# A minibinder against an HxlR family regulator

The starting design is an 84-residue minibinder modelled against a bacterial transcriptional regulator of the HxlR family. The structures and binding effects described here may be plausible, but all are computed and none is measured.

Target sequence: MVVLDLLGRRTTLRILWELRGEPLTFRALQEACETNARLLNTRLAELKASGLVEHGEGGYCMTAEGRRLEAALQPLLGWAKQWAKRDPDGFDAADREQSGQER

Starting binder sequence: SPPKPMSRREFERKSEAAASSKELEAKEEFARELGRRQGLPPSLVRAMLESIRFIKAAGISPAATRVILIAVFTVIYEAAVAAQ

Co-folded model of the target and the binder:
Amino acid sequence: MVVLDLLGRRTTLRILWELRGEPLTFRALQEACETNARLLNTRLAELKASGLVEHGEGGYCMTAEGRRLEAALQPLLGWAKQWAKRDPDGFDAADREQSGQER
Amino acid sequence: SPPKPMSRREFERKSEAAASSKELEAKEEFARELGRRQGLPPSLVRAMLESIRFIKAAGISPAATRVILIAVFTVIYEAAVAAQ
């Protein structure tokens, strides 16, 4: 998640990432995304308006369209993480492989 | 000579135009230009192109496509700048 933390639009992608599994309540999603309620509400409104996320029983979840979009983005997320890890701070390459395993 | 990196202003203008374009080729051409200008690995550029084509093939709405492609392009641009 280091790459996603580097970027000002990362909350949008982080929301889709966190909604890969089970539905999450607003509060659970806020904690998982490590964001404030105002920003989360704004990004969720954008995602709902664009048809990628819905609010149903149990909380927020991706729509079928959202799931297809998230799947299309996974190779990009893996490569963006690897690219940021080449930064000289000595990122763990093993962490990248561990993250890629959850597919 | 090596191409100069995109300034943030140029990036924002071009990424918005590409993400909003109805034409698949406009999105693909921007991904290639971003890769060239920011020095991205060819395999990352290929991954961008594949994702753009998959989004089109999946019938993702224009509004969803624009929101997500802007986010994706921005993530990649800022990571490339940070890596420089």

The binder lays its third and fourth helices against a largely nonpolar surface. Helix 3 runs along the target's W79, L76, A72 and L69, while helix 4 covers the target's L13, L52 and L73. At one end, the loop before helix 3 meets the target's W79 and W83. At the other, the binder's backbone forms hydrogen bonds with the target's E65 and R68.

Each step makes a single swap in the running best, initially the starting design, and is compared with it.

## Helix 4 and the loop beside the tryptophans

The first step changes I to W at position 68, and the design underperforms badly in silico. The binder's I68 sits in helix 4, nestled among the target's L52, L69 and L73. With tryptophan there, no reliable complex is predicted. A likely explanation is that this leucine-lined space accommodates a branched aliphatic side chain but cannot take a broad, rigid ring.

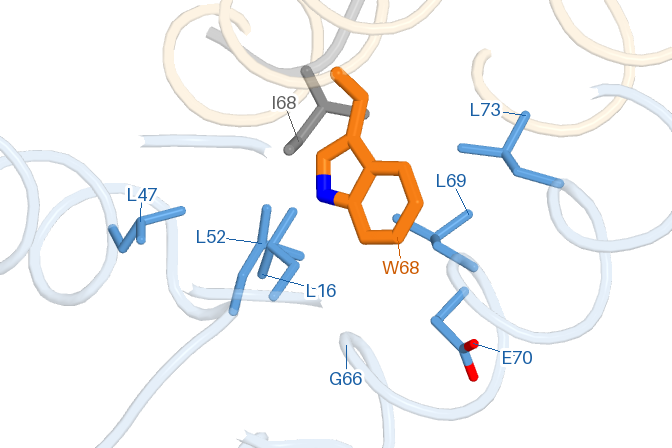
I to W at position 68, with the old side chain gray, the new one orange and target residues blue, including L52, L69 and L73. The close-ups each come from a single predicted structure, whose polar contacts are dashed; a bond that most other predictions lack is treated as absent in the text.

Swapping G to W at position 39 lowers predicted affinity sharply. This glycine, in the loop before helix 3, only grazes the target's W83, and the variant has no dependable placement on the target. Glycine can adopt backbone angles that other residues find costly, so the swap may distort the loop as well as crowd it.

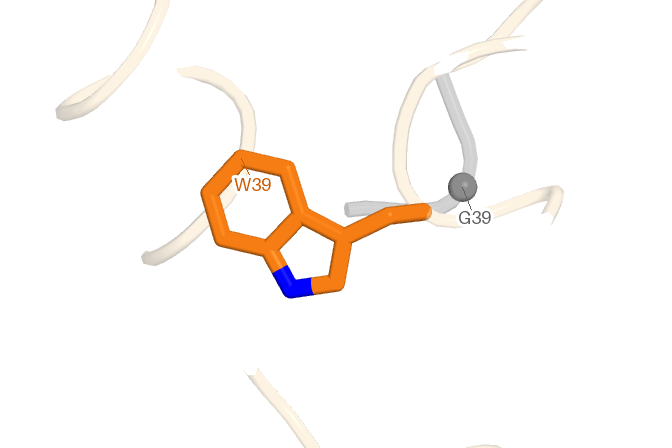
G to W at position 39, with the variant laid onto the earlier pose and no target residue near enough to be drawn.

In the same loop, P to T at position 41 is expected to hurt. The binder's proline rests against the target's W79 and W83, and with threonine the binding arrangement becomes uncertain. Proline both stiffens a loop and offers a nonpolar ring that suits aromatic faces, so either loss could matter. The starting design remains the running best.

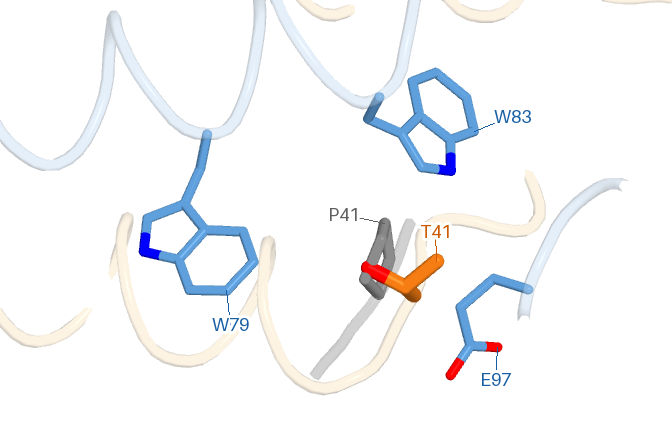
P to T at position 41, shown with the target's W79, W83 and E97.

## Along helix 3

With I to M at position 55, predicted affinity increases. Both side chains lie against the target's L69, but the binder shifts its pose. Methionine is longer, unbranched and more flexible, which may let helix 3 settle more comfortably on the same nonpolar patch. The design with M55 becomes the running best.

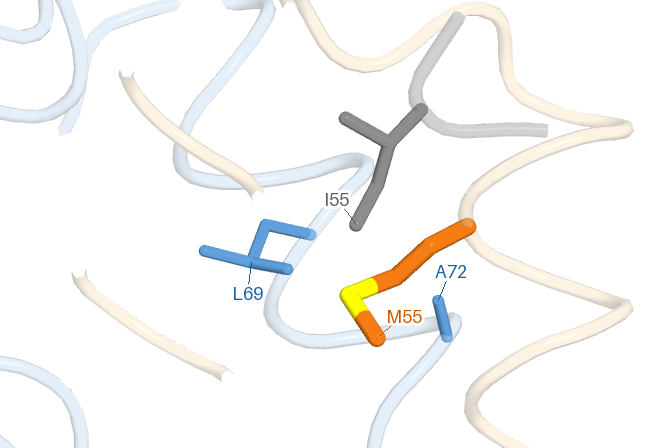
I to M at position 55, shown with the target's L69 and A72.

The next step, S to D at position 51, ranks lower in the predictions. In the running best, this serine forms a hydrogen bond to the backbone of the target's A72 and fits against its L73 and L76. Aspartate loses the bond and makes only glancing contact with these residues. The pose moves, and although contacts appear elsewhere, the binder's L44 leaves the target's W79 and its A58 loses a backbone hydrogen bond to the target's R68. A carboxylate normally cannot donate a hydrogen bond, and it is probably costly to bury beside leucines.

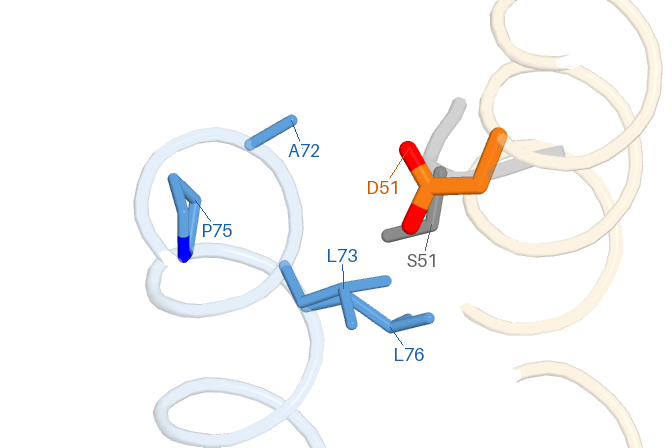
S to D at position 51, shown with the target's A72, L73, P75 and L76.

A version with S to L at position 51 also underperforms in silico. Leucine keeps contact with the target's L73 and L76, but cannot bond to its A72 backbone. The binder moves, gaining a salt bridge from its E78 to the target's R10 while losing its hold on the target's R68. Since a nonpolar replacement fares poorly too, charge is unlikely to be the whole problem. Serine's small size and hydroxyl group seem to be what suit this site.

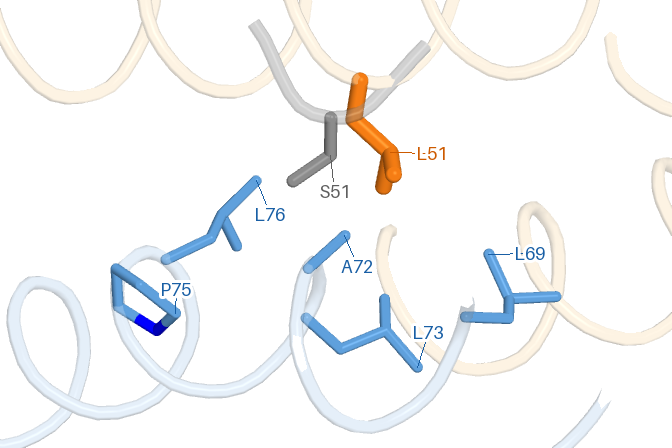
S to L at position 51, shown with the target's L69, A72, L73, P75 and L76.

Changing L to Q at position 44 is predicted to be damaging. The binder's leucine, near the start of helix 3, lies against the target's W79. Glutamine still reaches that ring, but its polar amide is probably a poorer partner for it. Farther along the helix, the binder's S51 loses contact with the target's L73, and the bond from binder A58 to target R68 disappears.

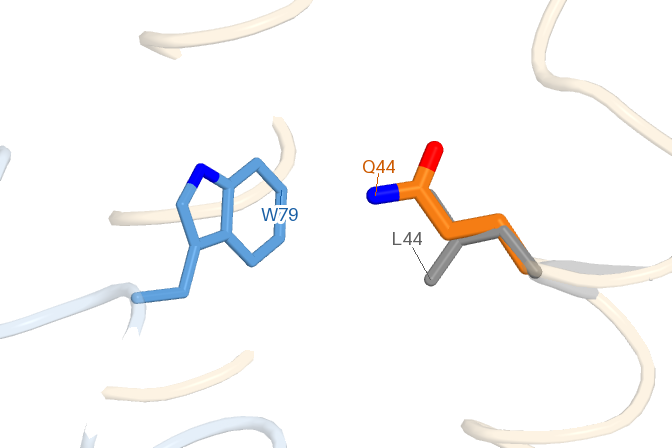
L to Q at position 44 beside the target's W79, with the old binder laid onto the new pose.

Predicted affinity likewise decreases with L to V at position 44. Valine is nonpolar but shorter, and only brushes the target's L76 and W79. The pose shifts, and the same contacts with the target's L73 and R68 are lost. Together, the two swaps suggest that this position needs both leucine's reach and its nonpolar tip.

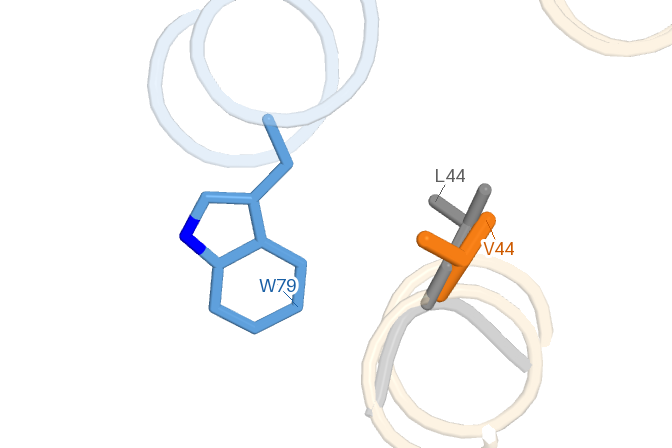
L to V at position 44 beside the target's W79, with the old binder laid onto the new pose.

At the far end of helix 3, A to N at position 58 is expected to hurt. The binder's alanine uses its backbone to form a hydrogen bond with the target's R68, whereas asparagine keeps no lasting contact. The pose changes, and the binder's I60 also parts from that arginine. A side-chain swap can thus cost a backbone interaction, perhaps by changing how the helix ends. The running best still differs from the start only by M55.

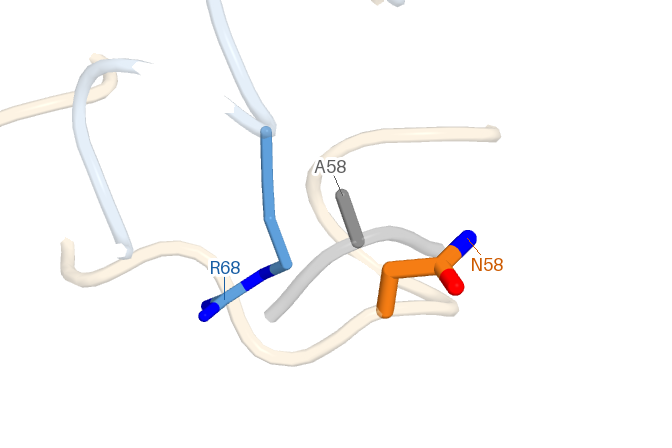
A to N at position 58, shown with the target's R68.

## The surface of helix 1

The swap of E to R at position 16 outperforms the running best in silico. The binder's glutamate has no persistent contact with the target, and the arginine comes near the target's R9, a pairing of like charges that would ordinarily repel. Elsewhere, the binder's A63 gains contact with the target's S50, while its I60 loses contact with the target's E65. These changes do not clearly explain the gain. R16 joins M55 in the running best.

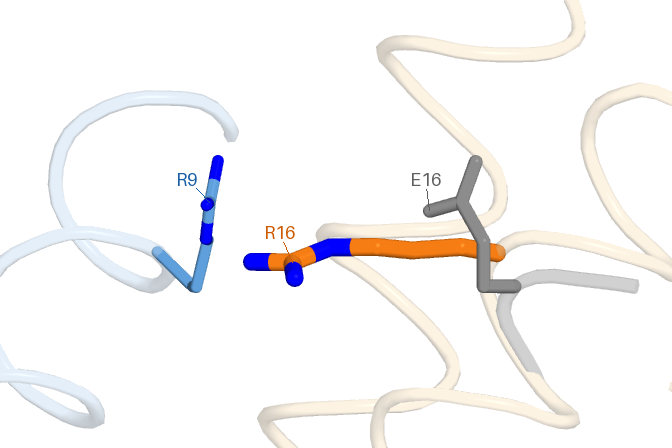
E to R at position 16, shown with the target's R9.

Replacing R to give E at position 9 of the binder leaves predicted affinity essentially unchanged. Neither side chain engages the target consistently, which is probably why even a charge reversal is tolerated. The swap is not carried forward.

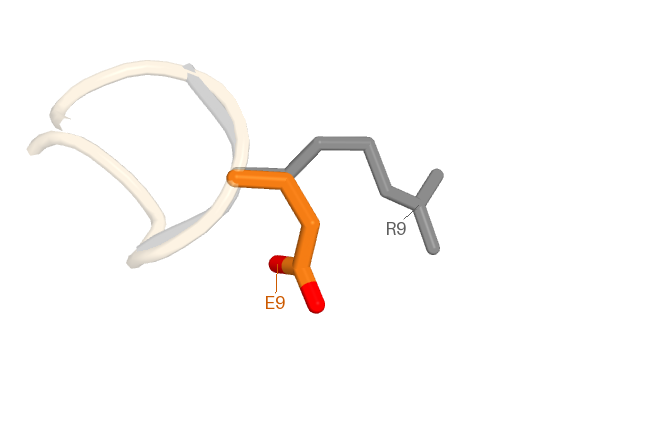
R to E at position 9 of the binder, with no target residue close enough to be drawn.

## The contact faces of helices 3 and 4

Back in helix 3, S to Q at position 51 is predicted to be severely damaging. Glutamine touches the target's A72, L73 and L76, but does not reproduce serine's hydrogen bond. As the pose shifts, the binder's S43 loses a hydrogen bond to the target's W79, and its A47 and E50 come away from the target's P75. All three replacements for this serine are larger, lose its bond and move the binder, which suggests a tight site where polarity alone is insufficient.

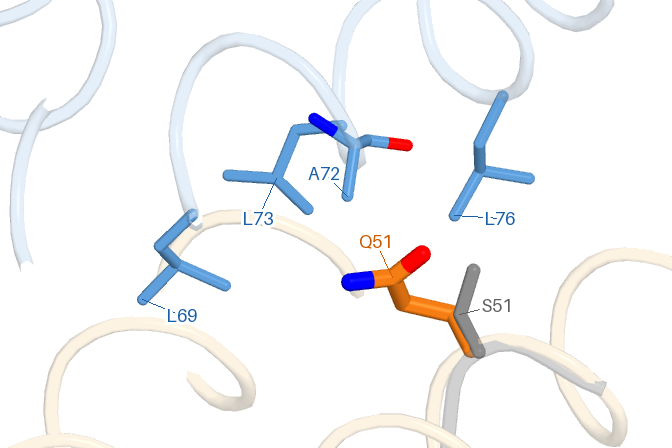
S to Q at position 51 near the target's L69, A72, L73 and L76, with the old binder laid onto the new pose.

One turn earlier, A to P at position 47 ranks far lower in the predictions. The binder's alanine sits against the target's P75 and L76, and the proline variant cannot be placed with confidence. Proline lacks the backbone NH needed for helical hydrogen bonding, so it probably disrupts helix 3. The rigidity that may help in the loop at position 41 looks like a liability here.

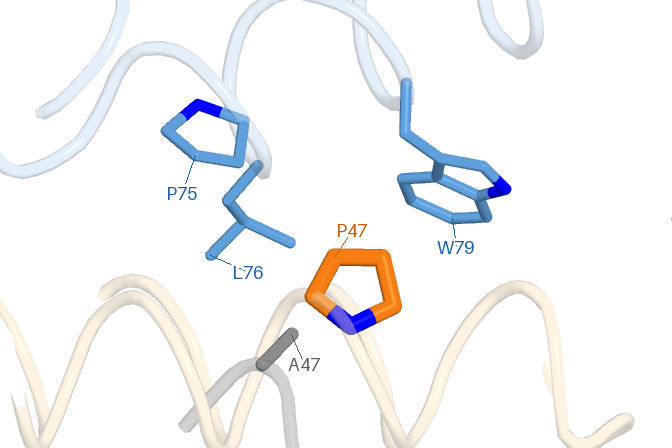
A to P at position 47, shown with the target's P75, L76 and W79.

Near the start of helix 4, A to E at position 63 brings a large drop in predicted affinity. Both residues contact the target's S50, and the binder's I60 even regains contact with the target's E65. The contacts do not account for the drop. One possibility is that a larger, charged side chain loses water here without finding a compensating partner.

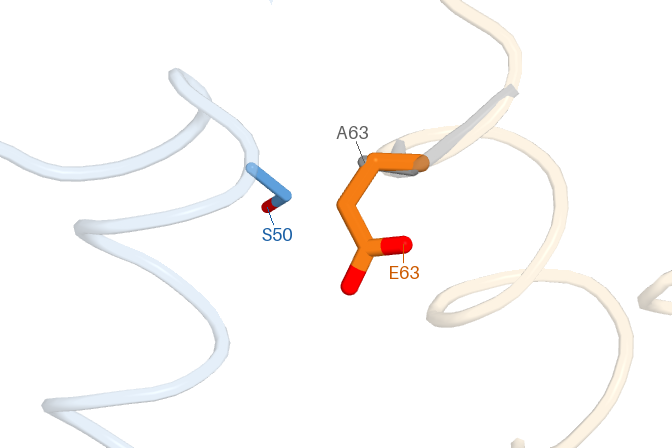
A to E at position 63 beside the target's S50, with the old binder laid onto the new pose.

Changing F to R at position 54 is predicted to be advantageous. Arginine lies against the target's A72 and P75, as phenylalanine does, and the binder's A47 gains contact with the target's W79. No new salt bridge appears. The arginine's aliphatic stem may supply the packing while its charged tip stays in water. R54 is carried into the running best alongside M55 and R16.

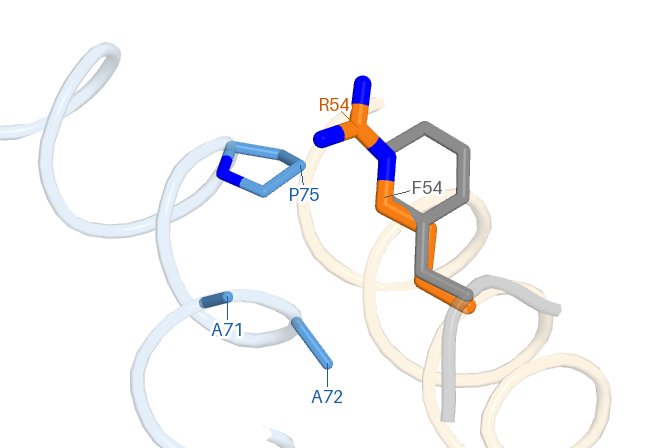
F to R at position 54, shown with the target's A71, A72 and P75.

## The middle of helix 1

The step from S to M at position 15 is predicted to be tolerated, with no clear gain or loss. Neither residue makes lasting contact with the target, so the added nonpolar surface apparently finds no partner. The running best keeps its serine.

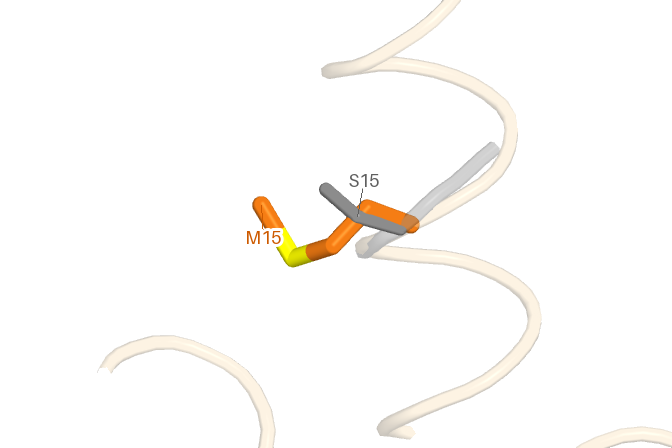
S to M at position 15, with no target residue close enough to be drawn.

## The whole interface

The best design overall carries three swaps: I to M at position 55, E to R at position 16 and F to R at position 54. It far outperforms the starting design in silico, and its interface is predicted with confidence.

Final binder sequence: SPPKPMSRREFERKSRAAASSKELEAKEEFARELGRRQGLPPSLVRAMLESIRRMKAAGISPAATRVILIAVFTVIYEAAVAAQ

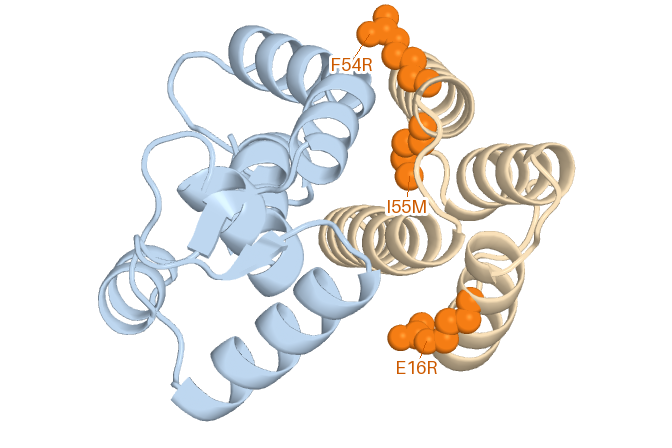
The final complex, with the target pale blue, the binder pale orange and the side chains that differ from the start as orange spheres.

The predictions favor nonpolar side chains of well-matched size at the main contacts. The binder's P41 and L44 cover the target's W79, with the proline also reaching its W83. A flexible methionine at binder position 55 suits the target's L69 and A72, and isoleucine at position 68 fits among the target's L52, L69 and L73. The binder's A71 and V72 cover the target's L13, though neither was varied.

Where the chains come close, the predictions favor small binder residues: serine at 51 for its hydrogen bond to the target's A72 backbone, and alanine at 47, 58 and 63. Position 54 does better with a long, charged arginine than with phenylalanine. Arginine is also preferred at 16, for unclear reasons, while positions 9 and 15 appear indifferent to the swaps tried.

The changes predicted to hurt, and so to avoid, are tryptophan at binder positions 39 or 68, threonine at 41, a shorter or polar residue at 44, proline at 47, and larger side chains at 51, 58 or 63.